Interviewer: How does an antibody grip a surface that mixes opposite charges with patches of hydrocarbon? That is the problem posed by this site on the molybdopterin synthase sulfur carrier subunit from Gammaproteobacteria.

The target sequence: MAFAMTINVLFFASLKEELGLESMTLDVHDSFCNRAELLELLQNKLGRERIAPLLMENVAIAVNQTIEKADFTVQTGDEVAFLPPITGG

The starting antibody Fv, numbered sequentially along each chain: VH: EVQLVQSGAEVKKPGESLKISCKGSGYTFTNSSIGWVRQMPGEGLEWLGIIYPFDSFTKYSPSFQGQVTISVDKSINTAYLHWSSLKASDTAMYFCARNGFFDLGEDDDEDDDAPWGQGTLVTVSS VL: EIQMTQSPSTLSASVGDRVTITCRASQSIFDDLAWYQQKPGKAPKLLIYKASTLQSGVPSRFSASGSGTEFTLTISGLQPDDFATYYCQQYLTLPYAFGQGTKVEIK

Co-folded model of the target and the binder:
């Protein structure tokens, strides 16, 4: 059995406060995983109650500094950021 | 292969302390939670609590809150169930289990299971 | 916290029988329900997760259905290896909870 490769996950602003985490490293089972798989891995690592804020539809996800509006995949070495709703500027 | 291997059977007296262990292998220990389950002789399964090894977030069944302590040592991929003062009513089989009811992201066929430890029999008698 | 109630507590059956075990949750758990099989002196073995999904390696004579508060486990064509105790477990919210168990005995 081989372990998957690693991605970096970041939590900003109110999400950081609610989770009590600024960042973490997550091992991805395959060479990549989609949004649902990523959230499931986070749930298993942190607990369903703790990640509930991340599941809100108005939370944005950026992969390598690019905001993803639809489903996406991540690969080893990717940086995934969870961002609370952004007020227009 | 994902495995949970528990420490051996214990025979103790009331008032003694005890820490039993559950060592995980074949997966990234901090990517999953460890639950503890009690089964008193001839009875059903009772959920005791859960720990998330990444940061030691722990939740207990209300029935067991304050009676046992769940902890981890991430450096050796091991979770613990600890009593500071055993009672005769603590006599039971204790299981650890990796909680992972997922659609995707599993390793291999055996890793798709929610593996359980083999159990640790704890007998507390005078 | 969520209470899980199984019925029946004990079920007598013969090889080849179709048996059905029911699990009821005190509030909706959607499909976050698992079924386990346990034989004496052994750890429980996962059979079903997400209410109806068969775990890898589990014989197809096992099936399950339900959502919300009512769930069933069915064994079609009971085999000698199936005489055991079965537990449901909710895993929607902590604290998790097991049903009290259903012992399937040989008639």

Designer: The site is largely helical, with Lys45, Arg48 and Arg50 near Glu40 and Glu49, flanked by Leu21 and Met24. Every structure and binding effect here, however plausible, is predicted rather than measured.

Interviewer: Take heavy-chain N31D and Y52L. Asn31 hydrogen-bonds to target Lys45, and Tyr52 lies against target Lys45, Leu46 and Gly47.

Designer: The pair is expected to reduce affinity sharply, and no reliable pose emerges. Leucine may fail to replace the ring's flat surface, though either substitution could be responsible.

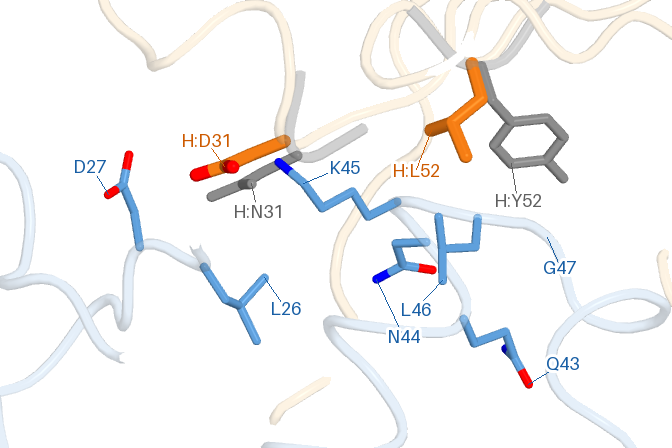
Heavy-chain Y52L and N31D overlaid near target Lys45, Leu46 and Gly47, with old side chains gray, new ones orange and target residues blue. These views use one predicted model apiece and draw its polar contacts as dashes; some don't hold up in repeat predictions, and the text doesn't count them.

Interviewer: What about heavy-chain F54S and L104D? Phe54 nestles among target Leu21, Met24, Lys45 and Leu46, while Leu104 meets target Glu37.

Designer: This variant badly underperforms in silico, with no dependable placement. Serine probably leaves a hydrophobic patch uncovered, and aspartate may repel the glutamate.

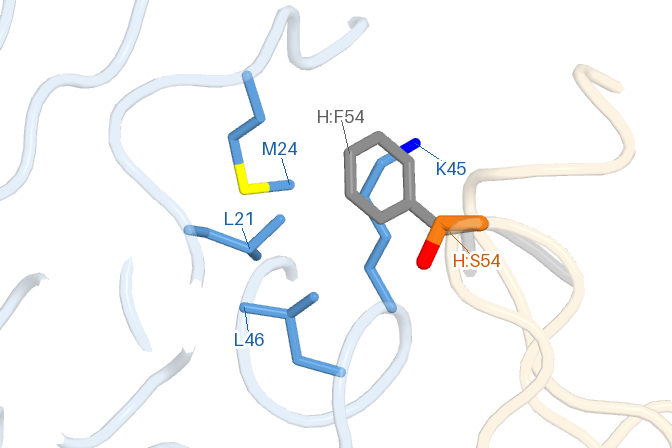
Heavy-chain F54S overlaid near target Leu21, Met24, Lys45 and Leu46.

Interviewer: Suppose heavy-chain G26R and D111E accompany light-chain D32S. Only Asp32 has a steady contact, a salt bridge to target Arg48.

Designer: Predicted affinity hardly moves, so the baseline stays. Ser32 only grazes Arg48, and the other two remain out of contact. That salt bridge appears dispensable in this combination.

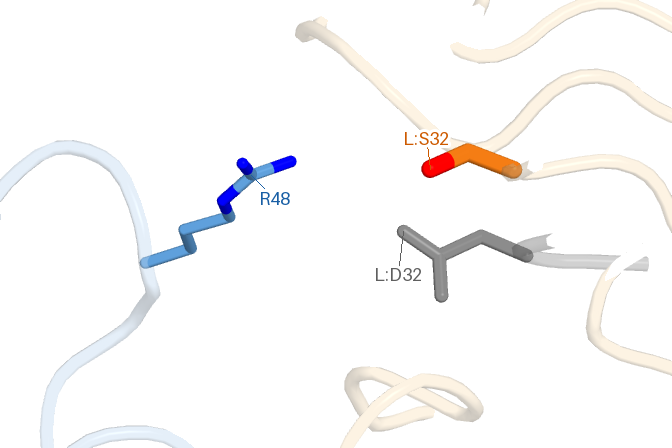
Light-chain D32S beside target Arg48.

Interviewer: And heavy-chain F102Y with E106D? Phe102 rests on target Glu40 and Asn44; Glu106 brushes target His29.

Designer: They tie with the baseline in silico and are not kept. Tyr102 rests on target Gln43 and Asn44, while Asp106 approaches the like-charged Glu40. Small effects may cancel, or neither may matter much.

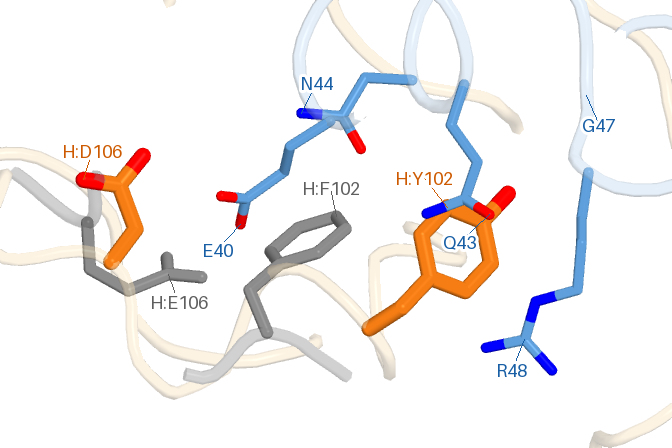
Heavy-chain F102Y and E106D near target Glu40, Gln43 and Asn44.

Interviewer: Consider heavy-chain Y52F and G105R. Tyr52 covers target Lys45 through Gly47, and Gly105 scarcely reaches target His29.

Designer: A large drop in affinity is expected, and the pose becomes uncertain. Phenylalanine keeps the ring, so the hydroxyl might matter, but replacing glycine with arginine could also distort CDR-H3.

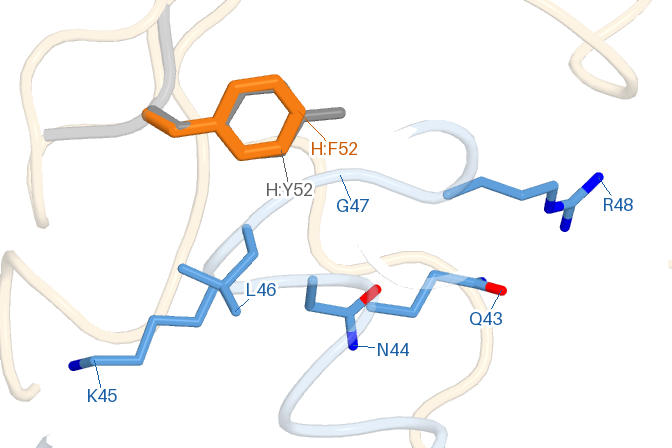
Heavy-chain Y52F overlaid near target Lys45, Leu46 and Gly47.

Interviewer: How about heavy-chain Y52H, at that same contact, with light-chain L92Y? Leu92 makes a backbone hydrogen bond to target Arg48.

Designer: The variant falls far below the baseline in silico, without a trustworthy pose. Histidine's smaller, more polar ring may fit poorly, or the bulkier Tyr92 may displace the light-chain backbone.

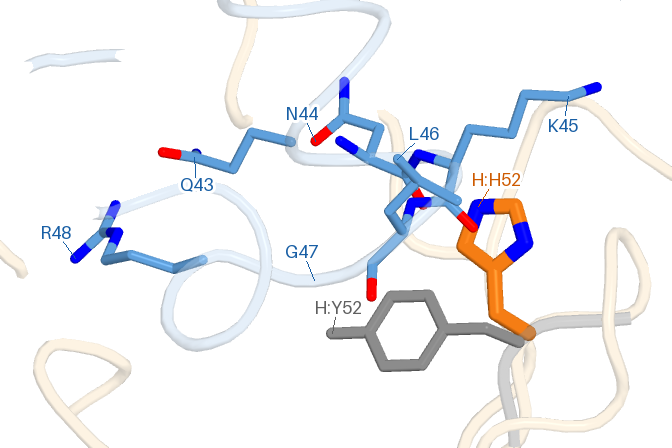
Heavy-chain Y52H overlaid near target Lys45 through Arg48.

Interviewer: What happens with heavy-chain T30W, F101Y and E106S? Thr30's backbone hydrogen-bonds to target Lys45; Phe101 and Glu106 skim target Glu40 and His29, respectively.

Designer: Together they are expected to reduce affinity greatly. Tryptophan might crowd the lysine, but with three substitutions and no settled pose, the cause is unclear.

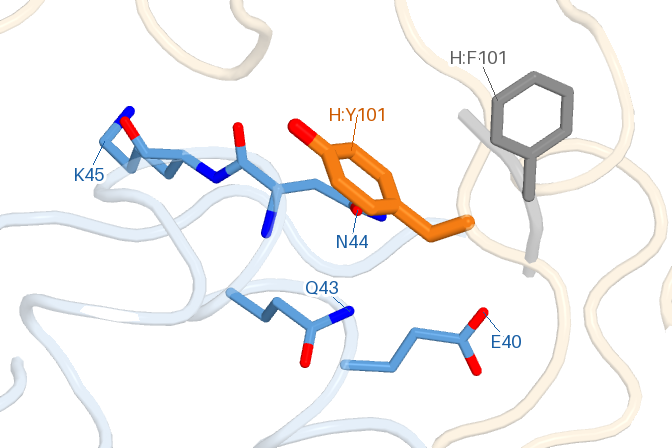
Heavy-chain F101Y overlaid near target Glu40, Gln43 and Asn44.

Interviewer: Take heavy-chain T30D and F57W. Thr30 has that backbone bond, and Phe57 leans on target Arg50.

Designer: This variant outperforms in silico and becomes the baseline. Asp30 keeps the backbone bond and adds a salt bridge to Lys45. Trp57 still leans on Arg50, offering a broader ring to the arginine's flat, charged end. Either could supply the gain.

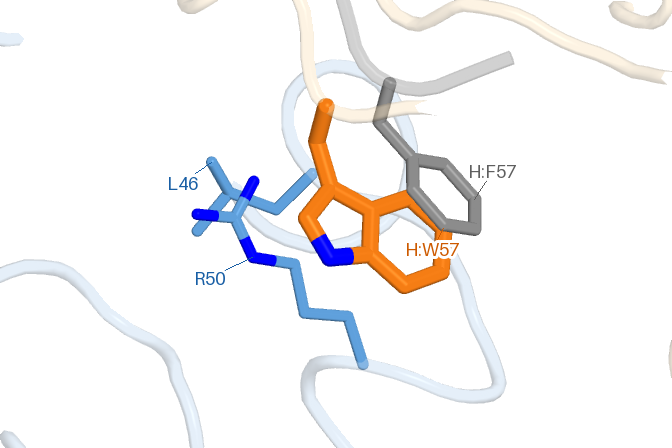
Heavy-chain F57W beside target Leu46 and Arg50.

Interviewer: From there, what of heavy-chain F54M and L104V? Phe54 occupies the patch around target Met24 and Leu46, and Leu104 now just reaches target Glu40.

Designer: Expected affinity falls steeply, and no convincing pose remains. Both replacements are hydrophobic, so shape probably matters too: flexible methionine may not stand in for a ring, or branched valine may strain the loop.

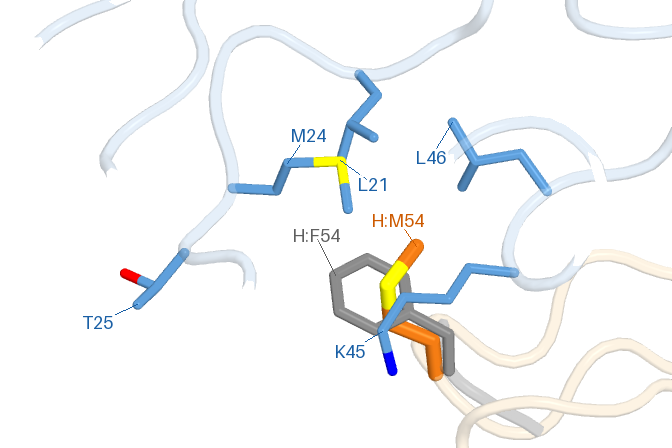
Heavy-chain F54M overlaid near target Leu21, Met24 and Leu46.

Interviewer: Now heavy-chain Y52W and D103H, with light-chain L94K. Tyr52 contacts target Leu46 and Gly47, and Asp103 grazes target Gln43. Leu94 lies against target Glu49 and bonds to it through the backbone.

Designer: The trio underperforms by a wide margin in silico and cannot be placed reliably. Tryptophan may be too large, and lysine is no sure partner for a nearby glutamate, but the effects cannot be separated.

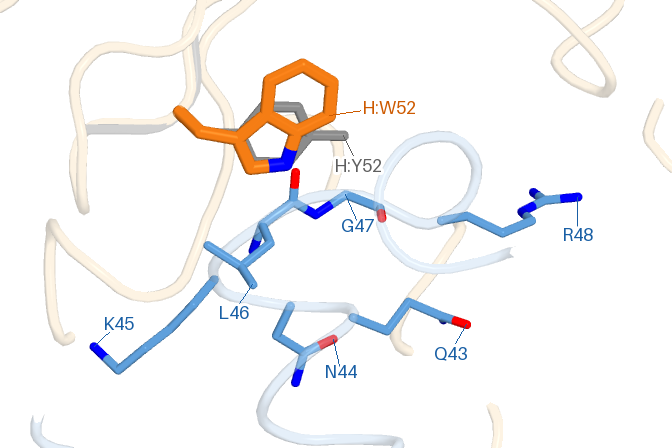
Heavy-chain Y52W overlaid near target Lys45, Leu46 and Gly47.

Interviewer: And heavy-chain G100P with light-chain L94I? Gly100 has no steady target contact, while Leu94 has both interactions with target Glu49.

Designer: These are expected to enhance affinity, and both carry forward. Ile94 stays against Glu49, though the backbone bond is absent in this model, and Pro100 makes no steady contact. The contacts don't explain the gain; proline may stiffen CDR-H3 in a useful shape.

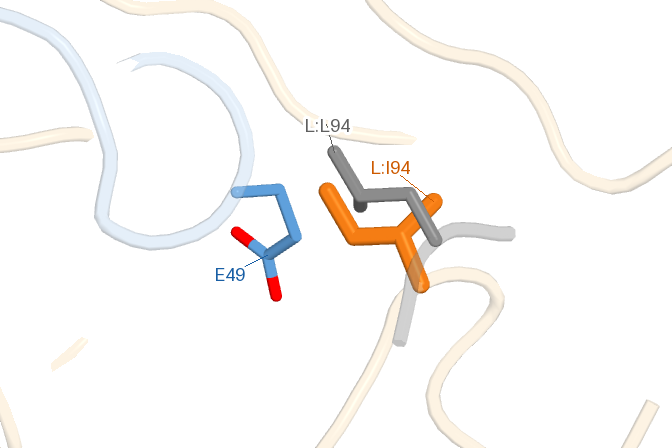
Light-chain L94I beside target Glu49.

Interviewer: What about heavy-chain S33N and F102T? Ser33 brushes target Asn44, and Phe102 now spans target Gln43, Asn44 and Arg48.

Designer: Affinity is expected to stay about level, so the baseline stands. Asn33 remains marginal and Thr102 loses steady contact, but heavy-chain Phe101 settles against Gln43, perhaps compensating.

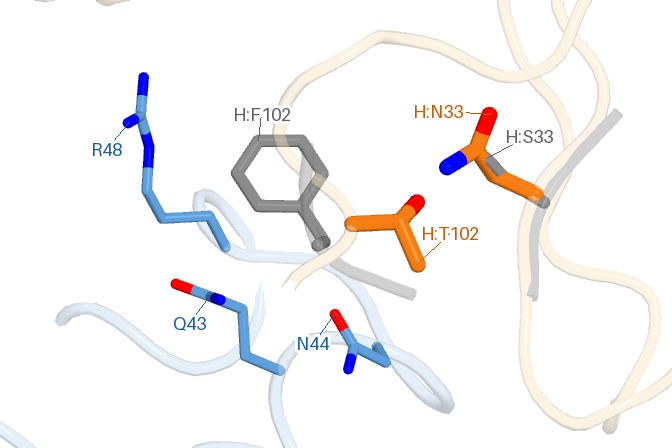
Heavy-chain F102T and S33N near target Gln43, Asn44 and Arg48.

Interviewer: Consider heavy-chain F54Y with light-chain F30I. Phe54 sits against target Met24, Lys45 and Leu46; Phe30 has no steady contact.

Designer: The pair outperforms the baseline in silico and replaces it. Tyr54 keeps the same partners, and Ile30 stays off the target. Retaining the ring plausibly preserves the fit, but no new contact accounts for the improvement.

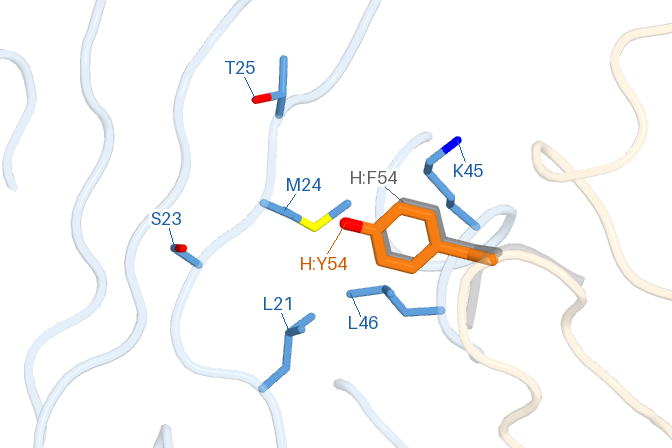
Heavy-chain F54Y among target Met24, Lys45 and Leu46.

Interviewer: Suppose heavy-chain Y52S joins light-chain I94K. Tyr52 now lies along target Asn44, Leu46 and Gly47, and Ile94 against target Glu49.

Designer: That is expected to reduce affinity severely. The pose shifts: Ser52 touches and hydrogen-bonds to target Arg50, Lys94 grazes target Glu18, and heavy-chain Trp57 reaches target Leu19 and Gly20. Heavy-chain Asp30 and Asn31 lose their bonds to target Lys45. The replaced residues probably helped hold the antibody in register.

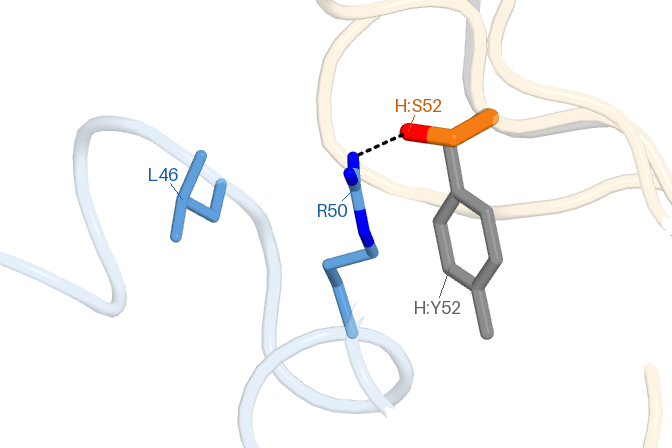
Heavy-chain Y52S near target Leu46 and Arg50.

Interviewer: How do heavy-chain S33G and D103L fare with light-chain T53K? Ser33 and Asp103 both skim target Asn44, and Thr53 has no steady contact.

Designer: They are expected to enhance affinity and are kept. Gly33 and Leu103 still only skim Asn44, and Lys53 stays clear, but heavy-chain Leu104 gains contact with target Leu41. Removing an acid may let CDR-H3 settle nearer target Glu40, though no substitution earns the credit alone.

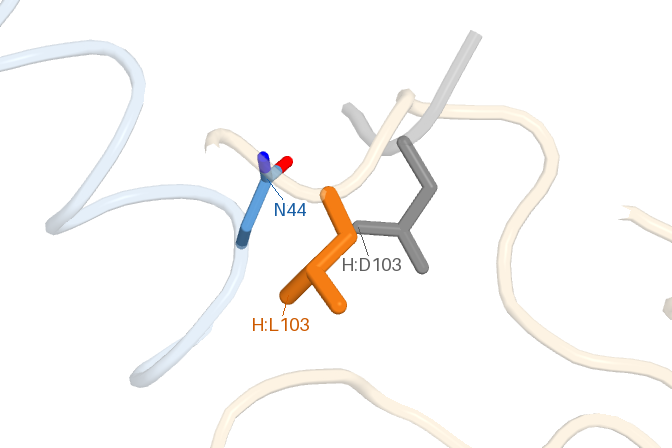
Heavy-chain D103L beside target Asn44.

Interviewer: Which design comes out best overall?

Designer: That one, which far outperforms the start in silico and has a confidently modelled interface. It carries heavy-chain T30D, S33G, F54Y, F57W, G100P and D103L, plus light-chain F30I, T53K and L94I.

Its sequence: VH: EVQLVQSGAEVKKPGESLKISCKGSGYTFDNSGIGWVRQMPGEGLEWLGIIYPYDSWTKYSPSFQGQVTISVDKSINTAYLHWSSLKASDTAMYFCARNPFFLLGEDDDEDDDAPWGQGTLVTVSS VL: EIQMTQSPSTLSASVGDRVTITCRASQSIIDDLAWYQQKPGKAPKLLIYKASKLQSGVPSRFSASGSGTEFTLTISGLQPDDFATYYCQQYLTIPYAFGQGTKVEIK

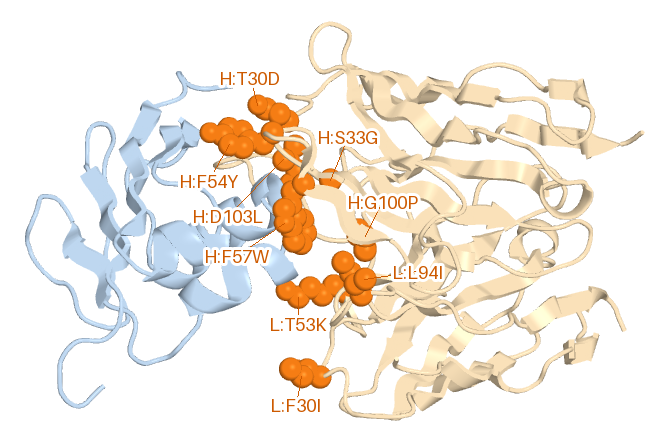
The final complex, with target pale blue, binder pale orange and side chains that differ from the start as orange spheres.

Interviewer: So what does this target want from a binder?

Designer: The predictions favor an aromatic core in the heavy chain: Tyr52 over target Leu46 and Gly47, a ring at 54 against target Leu21, Met24 and Leu46, and Trp57 against target Arg50. Around it, heavy-chain Asp30 and Asn31 hold target Lys45, Asp55 pairs with target Arg50, and Leu104 covers target Leu41.

In the light chain, they favor Tyr91's backbone bond to target Arg48 and a hydrophobic residue at 94. In the final model, Ile94 regains its backbone bond to target Glu49, which Tyr96 also hydrogen-bonds. Light-chain 32 and heavy-chain 102 seem more tolerant.

They disfavor replacing heavy-chain Tyr52, giving up the ring at heavy-chain 54, or putting lysine at light-chain 94. Those substitutions always come with others, so each warning rests on a repeated pattern rather than an isolated effect.